The target is the starvation-inducible DNA-binding protein from Alphaproteobacteria.

Target sequence (possibly one domain of the protein): MRNDNVMSETEAKSIAKGLARVLADTHRLYVKTHGFHWNVEGQRFRTLHLMFEEQYTDQWNALDTIAERIRALGHYAPSSYADFEELSSVEEERGVPGPWEMVRKLIHDNELVVRTMREIRPMIDDAGDDASGNILDDRLTEHEKQIWMMKSMLKDVENKDQVTSSVLNDLS

Starting minibinder sequence: GDDDEEDDEELRELAAMYQALRRAAEELEKSGFPPDKAEYYGKSLQKFIDAVAKEIREKLAKS

All structures and binding effects described here were computed, not measured, so however plausible they seem, they remain predictions.

## Design 1: R12K and L21V

Two changes were made in the binder's first helix. R12 had packed against target K160 and T164 and formed a salt bridge with D161, while L21 had rested on target M153. The pair was predicted to weaken binding greatly, and no reliable bound arrangement emerged. Both replacements shortened a contacting side chain, so either could have been responsible. The starting sequence remained the working design, the one on which each new change was built.

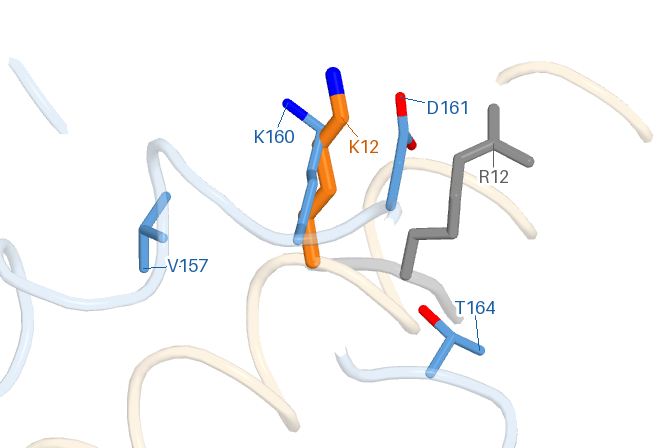
R12K overlaid on the earlier pose near target K160, D161 and T164, with the old side chain gray, the new one orange and target residues blue. Each close-up shows one of several predicted models, with close polar atoms joined by dashes; the text goes by what most predictions agree on, which may be fewer bonds.

## Design 2: Q19A

Binder Q19, in the first helix, lay against target V163. Trimming it to alanine was predicted to leave binding about the same. Alanine still reached V163, which suggested that the glutamine amide added little. The change was not kept.

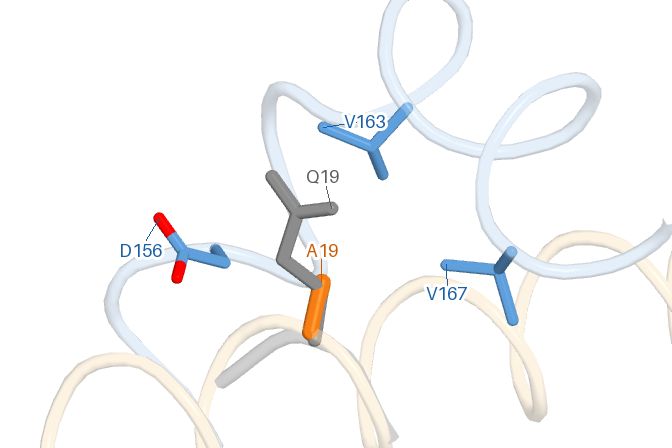
Q19A with target D156, V163 and V167.

## Design 3: S44N

In the binder's second helix, S44 touched target K145 and hydrogen-bonded to it. Asparagine here was predicted to weaken binding. It bonded to target E54 instead, and binder Y41 lost its packing on target W148. The larger side chain may have unsettled its neighbors, so serine stayed.

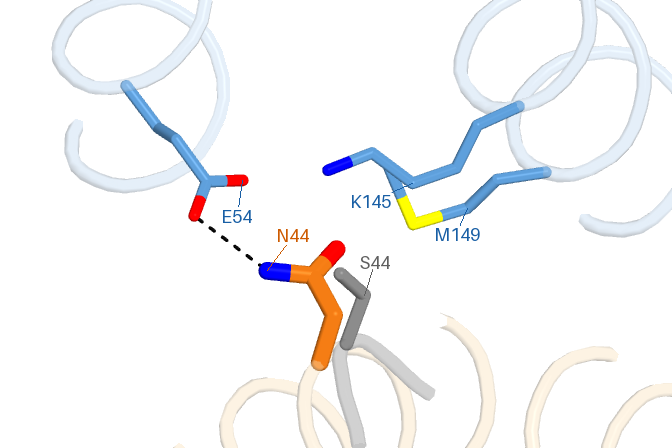
S44N with target E54, K145 and M149.

## Design 4: A15V

Binder A15 sat against target V167. The move to valine was predicted to weaken binding. That contact survived, but hydrogen bonds from binder Y40 to target K145 and from binder E55 to target T47 disappeared. Valine branches close to the backbone and suits a helix less well than alanine, so it may have shifted the fit. It was discarded.

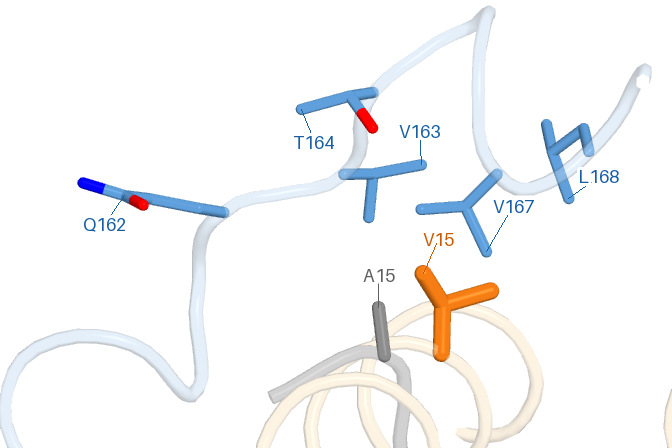
A15V with target V163, T164, V167 and L168.

## Design 5: E6Q

Near the start of the first helix, binder E6 only grazed target R44. Replacing it with neutral glutamine was predicted to strengthen binding. Q6 made equally little contact, although binder A51 now packed against target T47. The contacts offered no clear explanation for the gain. E6Q entered the working design.

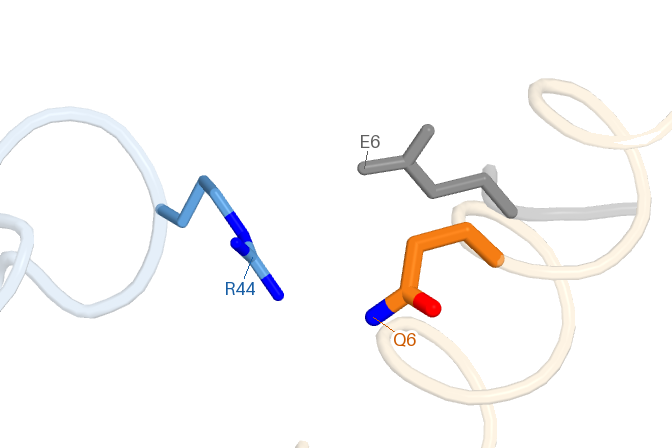
E6Q with target R44.

## Design 6: Y41W

Binder Y41, in the second helix, packed against target K145 and W148 and hydrogen-bonded to the backbone of T141. Tryptophan was predicted to weaken binding. It kept the packing and reached target E144, but the hydrogen bond was gone, and binder K37 came away from T141. Extra ring surface apparently could not replace a well-placed hydroxyl, and tyrosine was retained.

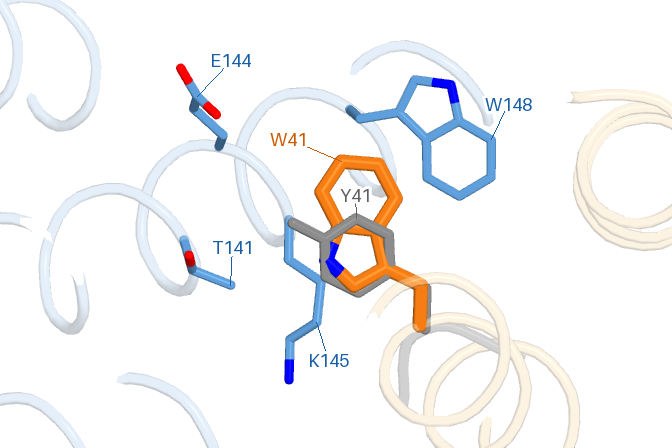
Y41W with target T141, E144, K145 and W148.

## Design 7: D2E and A51L

Binder D2 had no lasting contact with the target, while A51, in the second helix, touched target T47. Together, the changes were predicted to strengthen binding. E2 remained free of steady contacts, whereas L51 packed against target L50, which binder F48 no longer touched. Pairing two leucines was a plausible source of the gain, though neither change was tested alone. Both were carried forward.

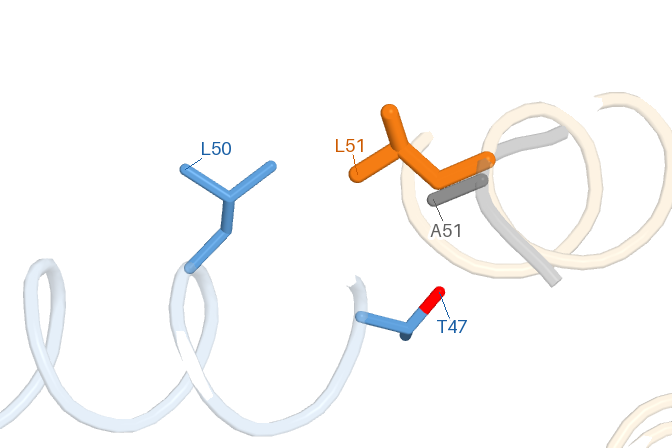
A51L with target T47 and L50.

## Design 8: L51W and I56R

Both positions made nonpolar contacts from the binder's second helix, L51 with target L50 and I56 with target L171. A large weakening of binding was predicted, and the complex could not be modelled with confidence. Tryptophan may have been too bulky, or arginine may have put a charge where a hydrocarbon was needed. Neither was adopted.

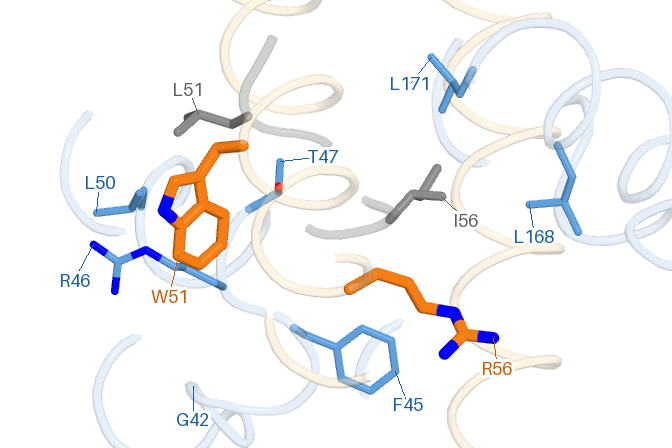
L51W and I56R overlaid on the earlier pose near target T47, L50, L168 and L171.

## Design 9: R12K

In the working design, binder R12 lay against target K160, D161 and T164, with a salt bridge to D161. Lysine alone was predicted to weaken binding. It preserved these contacts, but neighboring binder E13 lost its hold on target W100 and K160. Arginine's longer reach may have positioned the helix better, and it was kept. The more severe result in design 1 hinted that L21V had also done harm, although the surrounding sequence differed.

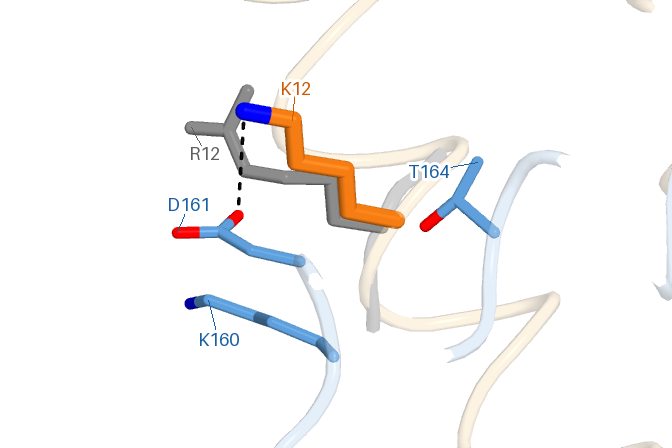
R12K with target K160, D161 and T164.

## Design 10: F33Y

F33, in the loop between the binder's helices, packed against target W148. Adding a hydroxyl to its ring was predicted to weaken binding sharply. Y33 held no steady contact with the target, and binder K37 lost both its packing on target T141 and its salt bridge to E144. The polar group probably fitted poorly in this spot and displaced the loop. Phenylalanine stayed.

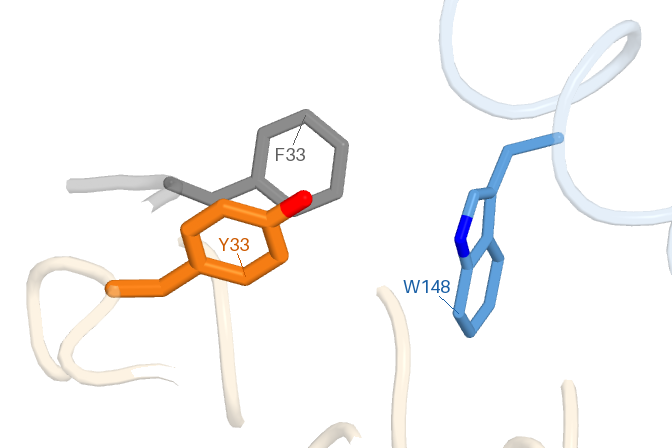
F33Y with target W148.

## Design 11: E13L

Binder E13 formed a salt bridge with target R44, hydrogen-bonded to W100, and packed against F45, W100 and K160. With leucine in its place, binding was predicted to weaken. L13 still touched W100 and K160 but lost F45 and both polar interactions. It seemingly supplied too little new packing to make up the loss, and was dropped.

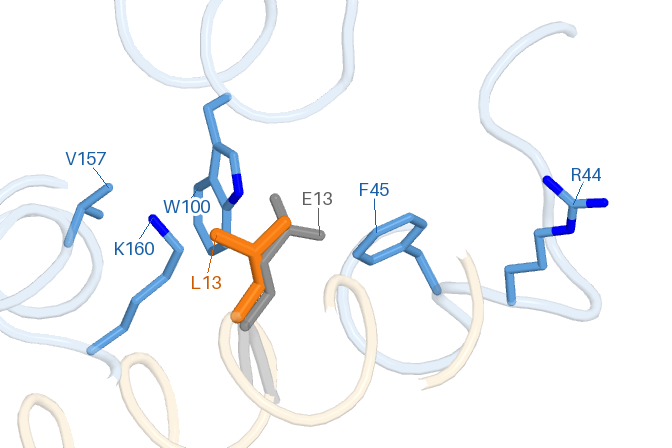
E13L with target R44, F45, W100 and K160.

## Design 12: A24S and Y40E

Binder A24, in the first helix, just brushed target W148 and S152. Y40, in the second, packed against target T141, E142 and K145 and hydrogen-bonded to the last two. The combination was predicted to weaken binding severely, leaving no dependable pose. Glutamate may have been repelled by the acidic E142, while serine added polarity beside W148. Their effects could not be separated, and the working design stood.

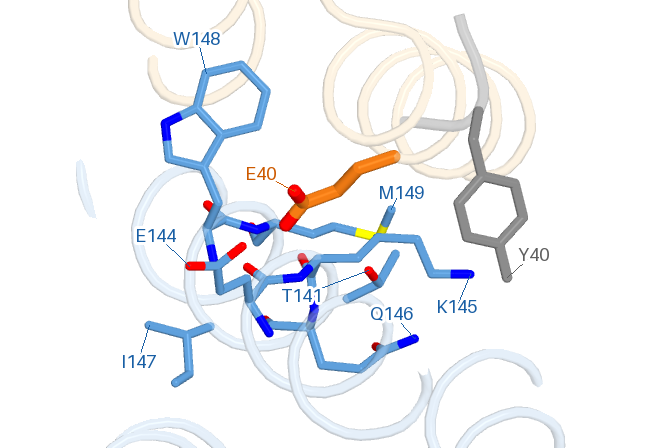
Y40E overlaid on the earlier pose near target T141, E144, K145 and W148.

## Design 13: A20G

Midway along the first helix, binder A20 packed against target S152, M153 and D156, with a backbone hydrogen bond to D156. Removing its methyl group was predicted to strengthen binding. G20 made only glancing contact with S152 and D156, while binder Y41 gained packing on target T141 and binder R57 bonded to the backbone of target L171. Glycine usually destabilizes a helix, but here it may have let the two surfaces settle together better. It joined the working design.

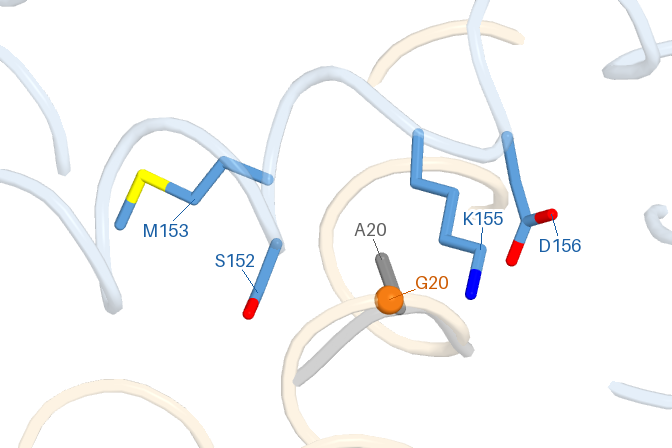
A20G with target S152, M153, K155 and D156.

## Design 14: A15P and R23S

Binder A15 rested on target T164 and V167. Further along the helix, R23 formed a salt bridge with target D156, close to the like-charged K155. These changes were predicted to weaken binding greatly, and no trustworthy complex was obtained. Proline lacks the backbone NH that a helix needs, and serine could not form the salt bridge, so either might have contributed. Both were set aside.

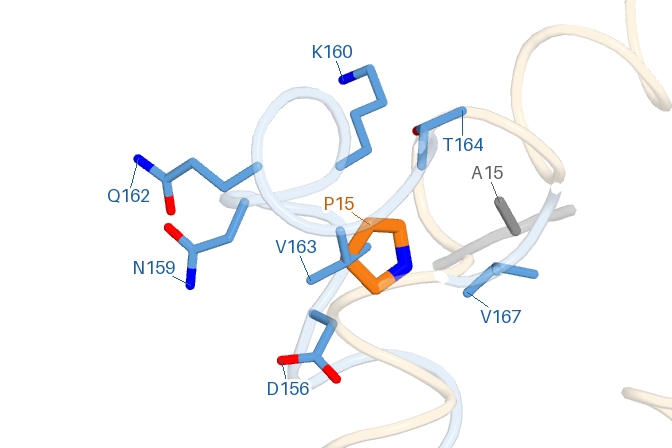
A15P overlaid on the earlier pose near target K160, V163, T164 and V167.

## Design 15: Y41W

This change was revisited with binder Y41 now packed against target T141, K145 and W148, and still bonded to the T141 backbone. Again it was predicted to weaken binding. Tryptophan exchanged T141 for E144, and binder F33 lost touch with target W148. The repeat supported the inference that tyrosine's size and hydroxyl suited this site, and Y41 remained.

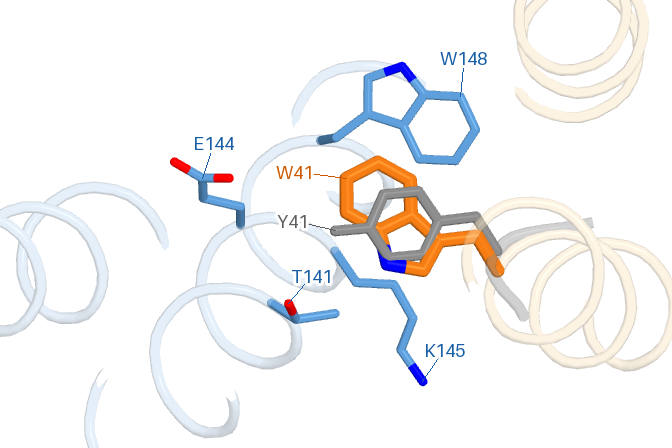
Y41W with target T141, E144, K145 and W148.

## Design 16: E13F and Y40R

Binder E13 was now hydrogen-bonded to target W100 and packed against W100 and K160. Binder Y40 lay on target T141 and K145, with hydrogen bonds to E142 and K145. The two changes together were predicted to strengthen binding. F13 nestled among target F45, L48, P99 and W100, and R40 formed a salt bridge with E142. The aromatic ring may have filled this nonpolar patch as leucine had not, while arginine offered the complementary charge that glutamate had lacked. Neither could be credited alone, and both entered the working design.

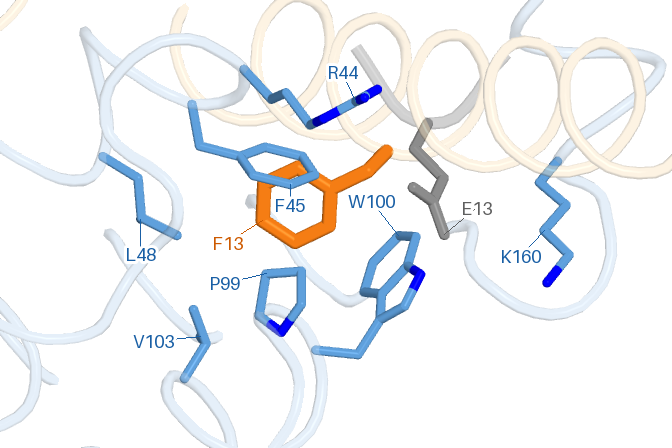
E13F with target F45, L48, P99 and W100.

## Design 17: R23L

Binder R23 hydrogen-bonded to the side chain and backbone of target S152, formed a salt bridge with D156, and packed against K155 despite their shared charge. Leucine was predicted to weaken binding drastically, and no convincing pose remained. Like serine in design 14, it could not pair with D156. Arginine's polar interactions probably outweighed any repulsion from K155, and it was retained.

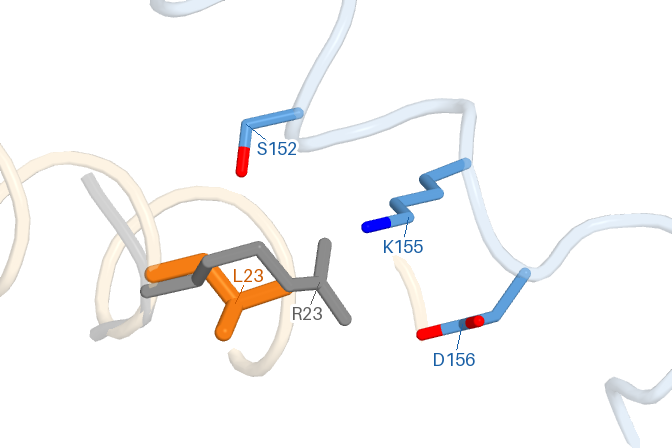
R23L overlaid on the earlier pose near target S152, K155 and D156.

## What the target wants from a binder

Design 16 was the best overall, carrying D2E, E6Q, E13F, A20G, Y40R and A51L. It was predicted to bind far more strongly than the starting design, through a confidently modelled interface.

Final sequence: GEDDEQDDEELRFLAAMYQGLRRAAEELEKSGFPPDKAERYGKSLQKFIDLVAKEIREKLAKS

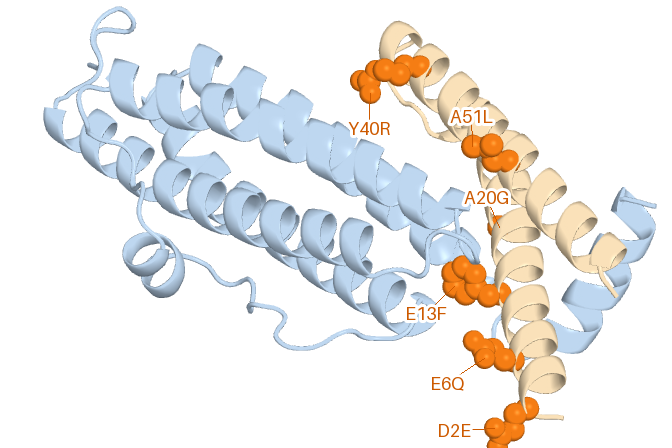
The whole final complex, with the target pale blue, the binder pale orange and side chains that differ from the start as orange spheres.

The predictions favored a broad nonpolar face across both binder helices. Binder M17, L21 and F48 covered target M51 and its neighbors; L28, F33 and L45 met target W148; and Y18 and I56 met target L171. An aromatic ring at binder position 13 fitted the patch around target F45 and W100, and leucine at 51 lay by target T47, though both arrived alongside other changes.

Around this face, the predictions favored binder arginines at 12, 23 and probably 40, opposite target D161, D156 and E142. Tyrosine was preferred at binder position 41, and small residues where space seemed limited: alanine at 15, glycine at 20 and serine at 44.

The changes to avoid, by these predictions, were removing arginine at binder position 23, adding a hydroxyl to F33, enlarging positions 15, 41 or 44, and trading the polar contacts at 13 for leucine. Proline in the first helix, an acid facing target E142 and a charge against target L171 were also suspect, although each was tried only as part of a pair.